# Substitutions in a minibinder against a bacterial YceI-like protein

The target was a bacterial protein with a lipid/polyisoprenoid-binding YceI-like domain, and the sequence used may cover only one domain of it.

Target sequence: MFEIDKAHSRVGFAVKHMVISTVRGEFTDYSATILFDENDVTKSSIEGTINVASITTGNERRDNHLRSGDFFDAEQYPEIKFKSEKVVKTDDGYVMHGDLTIRDVTKKVDIPFKVTGIIDDPWGNRRVGIEASLTINRFDFGVSWNQTLDKGGLVAGKEVDIELLLEATRKI

Starting design, a helical minibinder of 81 residues: SEPTLEDVYNEAMSAADKLEAVIRNGGELDGKSPETVKYAFWWTADGFLEIAAEDDDLDEEEREMVERMAARLERLIRLLQ

Predicted complex (target, then binder):
């Protein structure tokens, strides 16, 4: 069983701002149970949680708003959850099928990912690198703040690009 | 089409005007709470400041216009603290 090395991992996201710029952020408190099969990656599984209150975009007033009932409502829904169902191989890597829960809404998602490397590290661990990305529509999960510009378009865009850069370890 | 600098300026002006109306009147604006108007202002003001700060092609008149709006937005941000 592998554990996430948070010092070398990032759970990040990006959303358009004022149509043309990008707000980038991350969650800094998360954990997962990872069953990684080095011989057949399609037998691997993950179940993870993200502490919503750990959201940061580098702007305290924006981060407070993202935690509020206009967005995640961290007081009522303190965790984002993911549970994998299966992993399938593709021409370019793998796709993980699973259930993503944000607020009180659970949706099936397909997460393309690649195994970027598997090594024995200098500290006595087996280490796997994983890169994944996913685009979601935040409105599908009730993250529904919809302020518009006078000319049109959303102040904060509805498509959220999720970027996962993970390293996970187990003792050898 | 992509928003122009003038479009972003006009959005910032509208957001600032709405916030000032809420501050002056102490109540809702068009059915929106003061808190909602405040957050809309912060997102829009931050957007203007970020976009305008990265535009190196401003002539003198445009630079003055941007600087006056930035000063207004920063005063309102301070007022909300």
């Amino acid at each position: 069983m592998f554990e996430i090395d948070k010092a070398h991992s990032r759970v990040g996201f990006a959303v358009k701002h004022m149509v043309i710029s990008t707000v980038r952020g991350e969650f800094t408190d998360y954990s997962a149970t990872i069953l990684f099969d080095e011989n057949d990656v399609t037998k691997s599984s993950i179940e993870g949680t993200i502490n919503v209150a750990s959201i940061t975009t580098g702007n305290e007033r924006r981060d407070n708003h993202l935690r509020s009932g206009d967005f995640f409502d961290a007081e009522q829904y303190p965790e984002i959850k993911f549970k994998s169902e299966k992993v399938v191989k593709t021409d370019d890597g793998y796709v993980m099928h699973g259930d993503l829960t944000i607020r009180d809404v659970t949706k099936k998602v397909d997460i393309p990912f690649k195994v970027t490397g598997i090594i024995d590290d200098p500290w006595g661990n087996r280490r796997v690198g994983i890169e994944a990305s996913l685009t979601i529509n935040r409105f599908d999960f009730g993250v529904s703040w919809n302020q518009t510009l006078d000319k049109g378009g959303l102040v904060a865009g509805k498509e959220v690009d999720i970027e996962l850069l993970l390293e996970a370890t187990r003792k050898i | 089409s992509e928003p122009t600098l003038e479009d972003v300026y006009n959005e910032a002006m509208s957001a600032a005007d709405k916030l000032e109306a809420v501050i002056r009147n102490g109540g809702e604006l068009d059915g929106k709470s003061p808190e909602t108007v405040k957050y809309a202002f912060w997102w829009t003001a931050d957007g203007f400041l970020e976009i305008a700060a990265e535009d190196d092609d401003l002539d003198e008149e445009e630079r003055e216009m941007v600087e006056r709006m930035a000063a207004r937005l920063e005063r309102l941000i301070r007022l909300l603290q």

The site drew on three stretches of the target: H17 to S21, a partly helical segment from N59 to F71, and loop residues from W145 to A156. Every structure and binding outcome here was predicted computationally, and none was measured. Each mutant was made from the running best, initially the starting design, and compared with it. All substitutions were in the binder.

## The face of helix 2

The first mutant was W43Q+E50Q. Binder W43 lay among target H17, R62, L66, F71, W145, V155 and A156, and hydrogen-bonded to H65 and, through a backbone bond, to H17. Binder E50 only grazed target H17 and R62. The pair was predicted to destabilize the complex greatly. No reliable pose emerged. Glutamine probably could not fill the space of an indole ring, although the two effects were not separated.

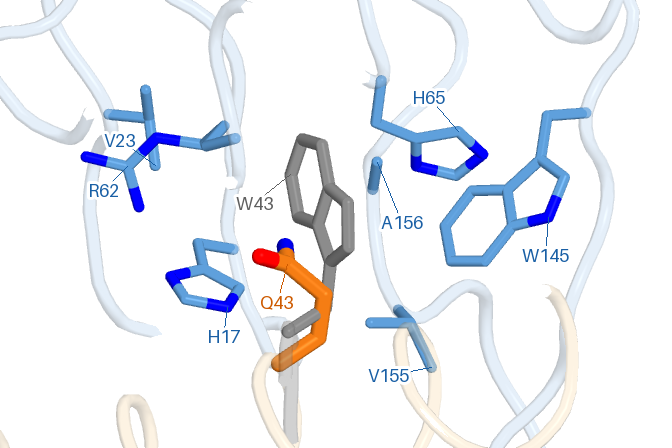
W43Q overlaid on the earlier pose, with the old side chain gray, the new one orange and target residues, including H17, H65 and W145, blue. Throughout, dashed lines are the polar contacts of just the one model drawn; the text counts only contacts that most of the models share.

A40E replaced a small side chain that rested against target Q147. This single substitution was predicted to destabilize the complex severely, and the binder could not be placed with confidence. A longer, charged side chain may have been hard to accommodate beside the target loop in this particular design.

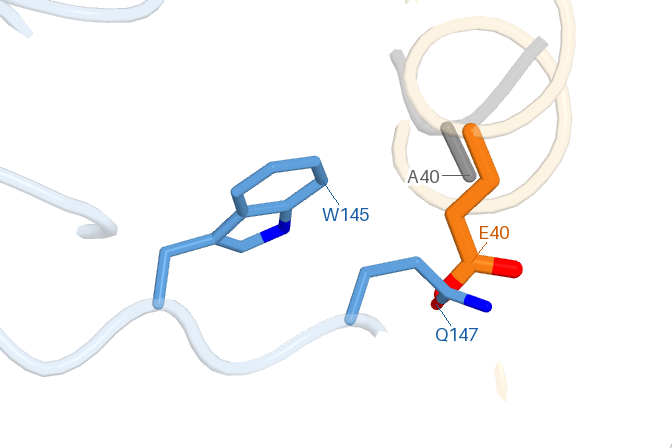
A40E overlaid on the earlier pose, beside target W145 and Q147.

W42I+W43F changed adjacent tryptophans: W42 leaned on target R61, and W43 occupied the pocket lined by target L66, F71 and W145. The prediction was a large destabilization, with no dependable pose. Both replacements were smaller, so lost packing was a plausible cause.

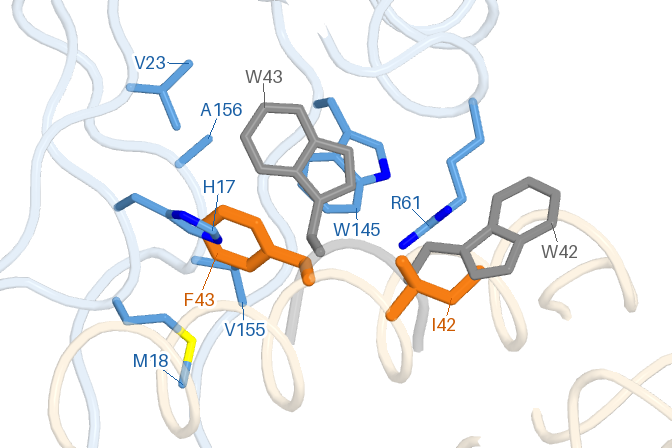
W42I+W43F overlaid on the earlier pose, near target H17, R61 and W145.

W43F was then made alone, at the residue that filled the pocket and bonded to target H65. It was predicted to destabilize the complex, though less than the double mutant, and its pose was also uncertain. Phenylalanine is aromatic but lacks the size and ring NH of tryptophan, either of which may have mattered. The milder loss suggested that W42I had carried its own cost.

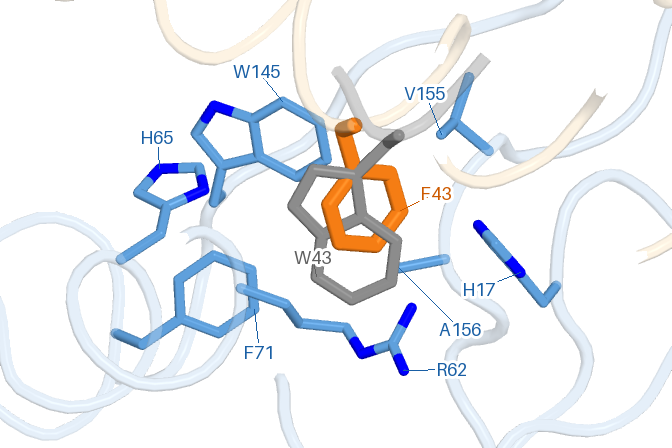
W43F among target H17, R62, H65, F71 and W145.

E50N shortened and neutralized a glutamate that had only faint contact with target H17 and R62. The complex was predicted to be less stable, and no trustworthy pose remained. Such light contacts explained little, though a negative charge near target R62 could have helped from a distance.

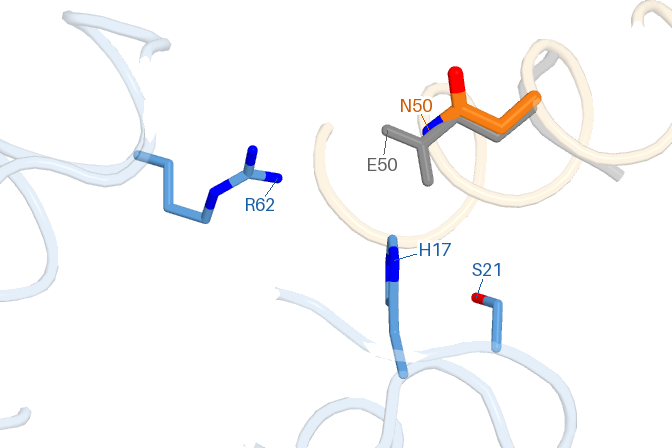
E50N with target H17, S21 and R62.

In Y39R+G47F, the tyrosine had lain against target H65, while the glycine just brushed target H17 and M18. Together the substitutions were predicted to destabilize the complex strongly, leaving its geometry unresolved. Arginine added positive charge near the target's own arginines, and phenylalanine added bulk where there had been no side chain. Either could have been responsible.

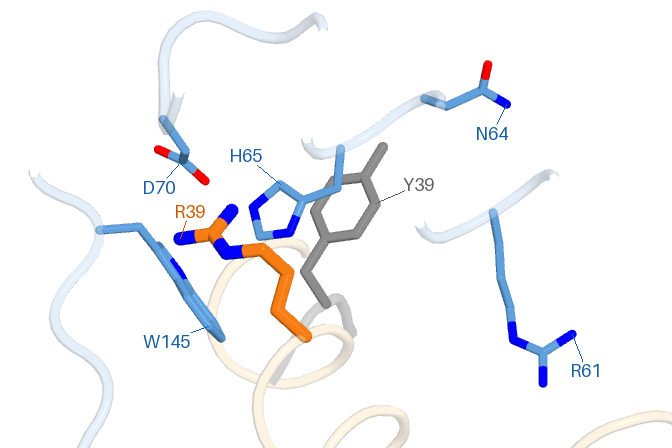
Y39R overlaid on the earlier pose, near target R61, H65 and D70.

## Around target N59, R61 and R62

I77A trimmed a helix 3 residue that scarcely reached target R61. It was predicted to stabilize the complex greatly, and this mutant became the running best. A77 had no steady contact with the target. Elsewhere, binder E50 gained a hydrogen bond to target N59 and now formed a salt bridge with R62, while binder K32 lost its hydrogen bond to target Q147. The benefit was probably indirect, with the smaller side chain perhaps letting helix 2 settle differently against the site.

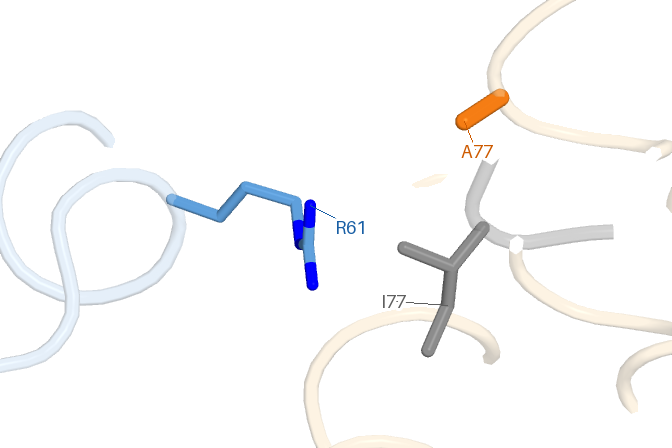
I77A beside target R61.

D46Q+E50D altered two acids that each hydrogen-bonded to target N59, with D46 also salt-bridged to target R61 and E50 to R62. A large predicted destabilization followed. Q46 only skimmed target H17, N59 and R62, and D50 hardly reached H17. The bonds were gone at both positions, suggesting that this polar patch depended on charge at 46, reach at 50, or both.

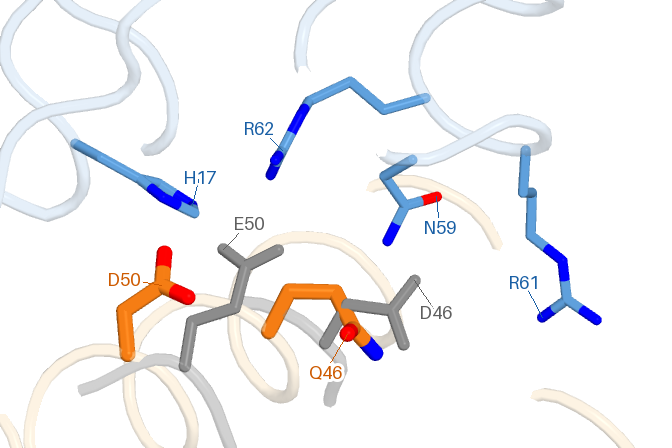
D46Q+E50D with target H17, N59, R61 and R62.

## Contacts across helices 1 and 2

K18E+W43Y reversed the charge of a lysine paired with target D150 and replaced the tryptophan in the pocket. The mutant was predicted to destabilize the complex sharply and gave no credible pose. Glutamate may have repelled target D150, and tyrosine may have shared the shortcomings of phenylalanine at 43.

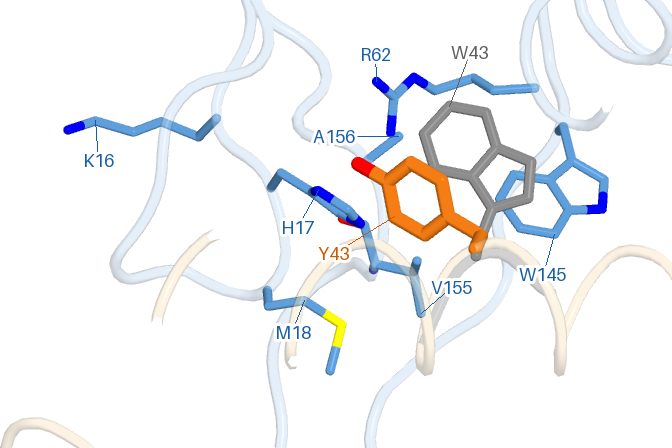
W43Y overlaid on the earlier pose, near target H17, R62 and W145.

Next came E11D+E50L. Binder E11 lay along target L149 and D150 and hydrogen-bonded to the backbone of D150 and K151, while binder E50 held target N59 and R62. Predicted stability fell steeply, and the binder's placement became uncertain. Leucine could make neither polar interaction of E50, a likely cost, although this mutant did not isolate it from the shortening at 11.

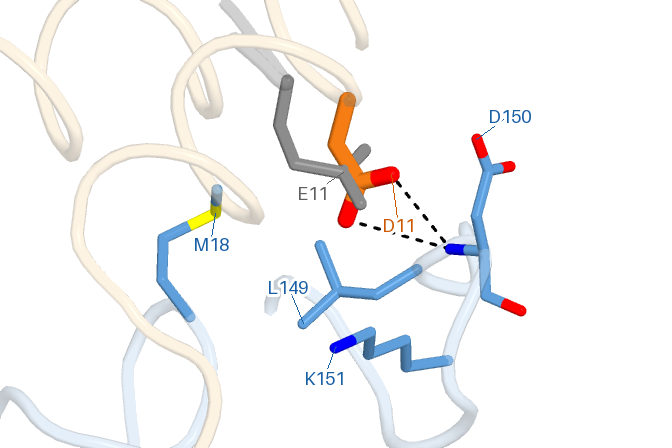
E11D with target M18, L149, D150 and K151.

E50Q+I51Y neutralized the partner of target N59 and R62 and enlarged an isoleucine nestled against target M18, I20 and S21. This combination was predicted to destabilize the complex. Q50 merely grazed target T22, Y51 kept only I20, and binder E2 lost its contact with I20. The missing salt bridge and a poorly fitting ring were both plausible causes.

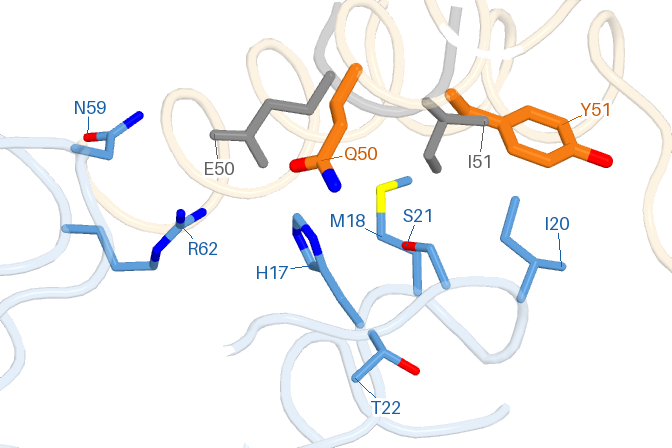
E50Q+I51Y with target M18, I20, S21, T22, N59 and R62.

## Helix 3 and the target loop around L149

L73V shortened a helix 3 leucine that rested on target R61. It was predicted to leave stability essentially unchanged and was not carried forward. V73 made only marginal contact with R61, so that packing seemed to contribute little.

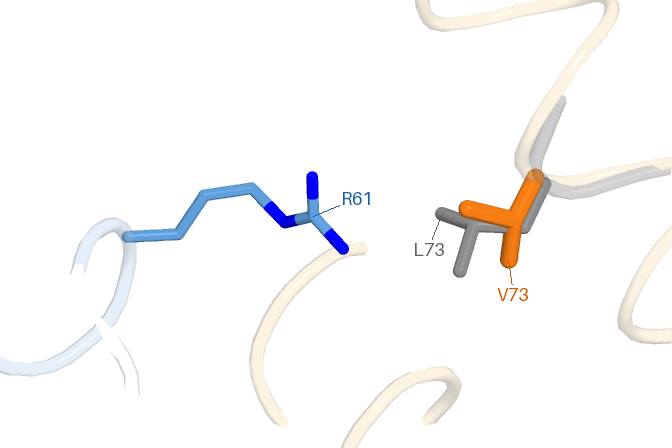
L73V beside target R61.

E11D+T44F shortened the glutamate bonded to the backbone of target D150 and K151, and replaced a threonine that touched target M18. The pair was predicted to stabilize the complex, and both joined I77A in the running best. F44 kept M18 and also reached target Q147, L149 and V155. D11 retained its packing and the bond to D150, but not the bond to K151. Binder P3 gained contact with target L149, and binder W43 lost its backbone hydrogen bond to target H17. Broader nonpolar coverage by F44 was an appealing explanation, but T44F was never tested alone.

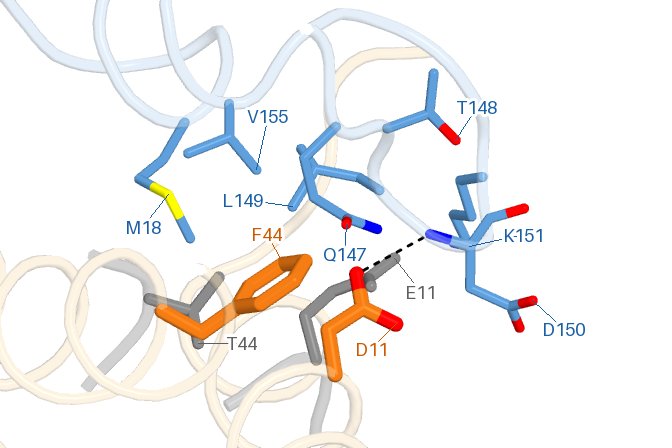
E11D+T44F with target M18, Q147, L149, D150, K151 and V155.

D11E+A40E lengthened the aspartate lying against target L149 and D150 and replaced an alanine that by now only brushed target W145 and Q147. The prediction showed no appreciable change in stability, so the running best stood. E11 made the same contacts as D11, and E40 settled against target Q147. The heavy cost of A40E in the starting design therefore appeared to depend on context. Position 40 may have had more room here, or D11E may have offset a penalty.

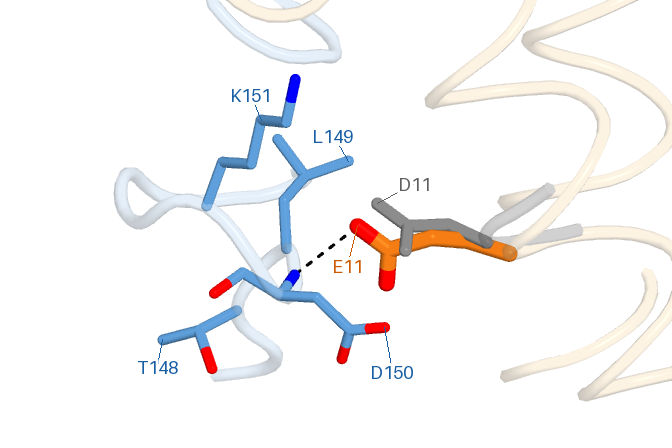
D11E with target T148, L149, D150 and K151.

D11E+L73V combined the same substitution beside target L149 and D150 with shortening of the leucine on target R61. This mutant was predicted to stabilize the complex and became the running best, with position 11 returned to glutamate. E11 matched the contacts of D11, V73 drew back from target R61, and binder F44 lost contact with target L149. These contacts did not explain the gain, and neither substitution could be given sole credit.

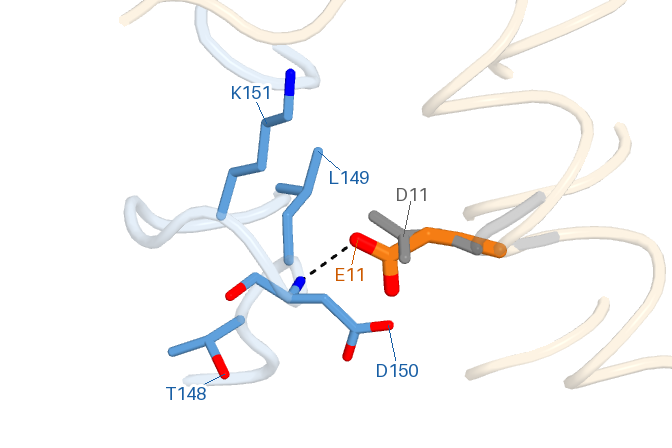
D11E alongside the target stretch from T148 to K151.

## Around target H17 to S21

D46W+G47S replaced the aspartate bonded to target N59 and R61 and the glycine lightly touching target H17 and M18. It was predicted to destabilize the complex greatly, with no well-defined pose. Tryptophan removed a charge and added bulk at a polar patch, while even serine may have been crowded at 47.

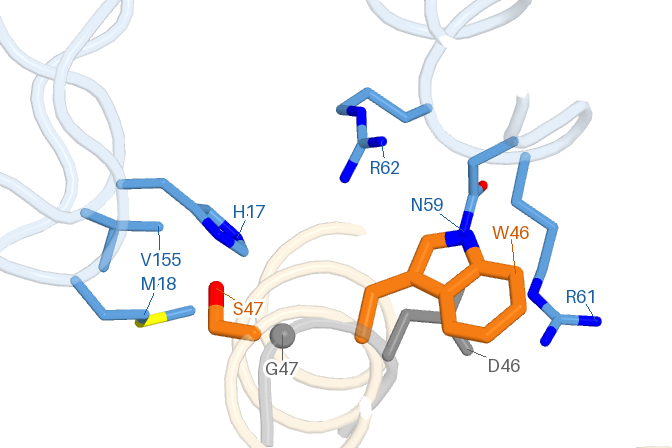
D46W+G47S overlaid on the earlier pose, near target H17, M18, N59 and R61.

W43L+E50Y exchanged both the pocket tryptophan and the glutamate that engaged target N59 and R62. The modelled complex was far less stable, and its arrangement could not be trusted. Leucine probably underfilled the pocket and tyrosine could not form the salt bridge, consistent with earlier mutants at both positions.

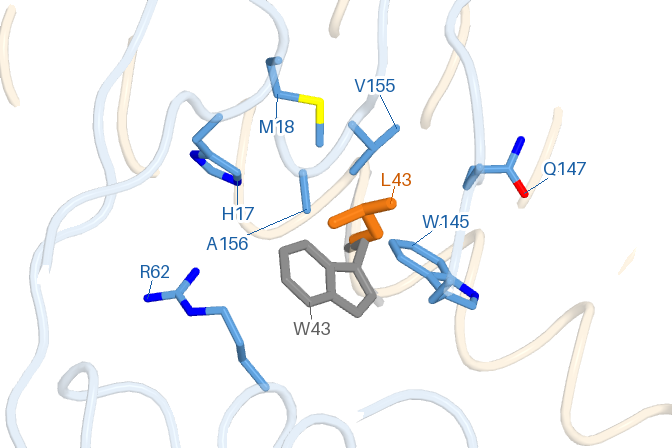
W43L overlaid on the earlier pose, near target H17, R62, W145 and V155.

D7E+I51W lengthened an aspartate salt-bridged to target K151 and enlarged the isoleucine against target M18, I20 and S21. The substitutions were predicted to destabilize the complex severely. E7 kept the salt bridge but lost its packing against K151, and W51 touched only I20. Binder P3 lost target V19 and L149, although binder W43 regained its backbone bond to H17 and F44 its contact with L149. As with tyrosine, a large ring at 51 may have fitted poorly and displaced the binder's N-terminus, but D7E could also have contributed.

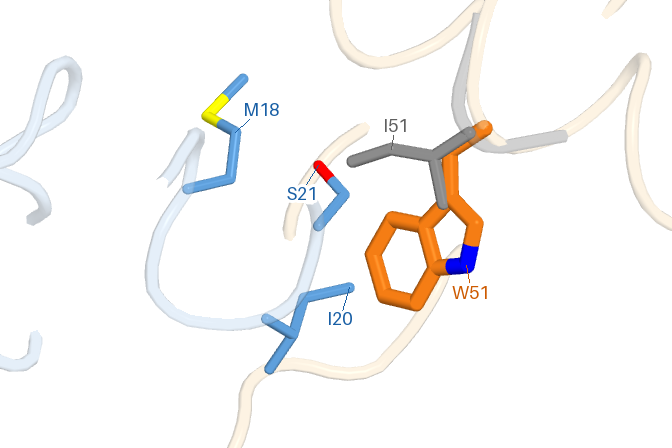
I51W with target M18, I20 and S21.

## The interface as a whole

The best design overall was the starting design with T44F+L73V+I77A. Its complex was predicted to be far more stable than the original, and the interface was modelled with confidence.

Final sequence: SEPTLEDVYNEAMSAADKLEAVIRNGGELDGKSPETVKYAFWWFADGFLEIAAEDDDLDEEEREMVERMAARVERLARLLQ

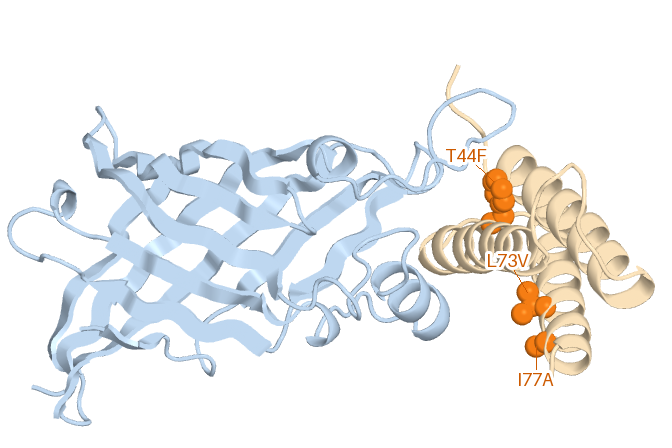
The whole final complex, with the target pale blue, the binder pale orange and the side chains that differ from the start as orange spheres.

The predictions favored a binder anchored by helix 2, with W43 filling the pocket around target L66, F71, W145 and V155 and hydrogen-bonding to H65. Every mutant that replaced it fared worse, including phenylalanine alone. Nearby, they favored aromatic side chains at binder 39 and 42, against target H65 and R61, and acids at 46 and 50, facing target N59, R61 and R62. Glutamate seemed to supply both the charge and the reach needed at 50.

On the other side of the site, the favored design placed F44 against target M18, Q147 and V155, and a branched aliphatic I51 against M18, I20 and S21. Binder D7 paired with target K151, and either acid at binder 11 could bond to the backbone of target D150. Helix 3 did better with a small alanine at 77 and accepted valine at 73.

The predictions disfavored shrinking W43 or removing the charge of E50. Mutants with large rings at 51, a neutral residue at 46, a side chain at 47 or reversed charge at 18 also fared worse, though each of these came paired with another substitution. Glutamate at 40 was a risk that depended on the rest of the design.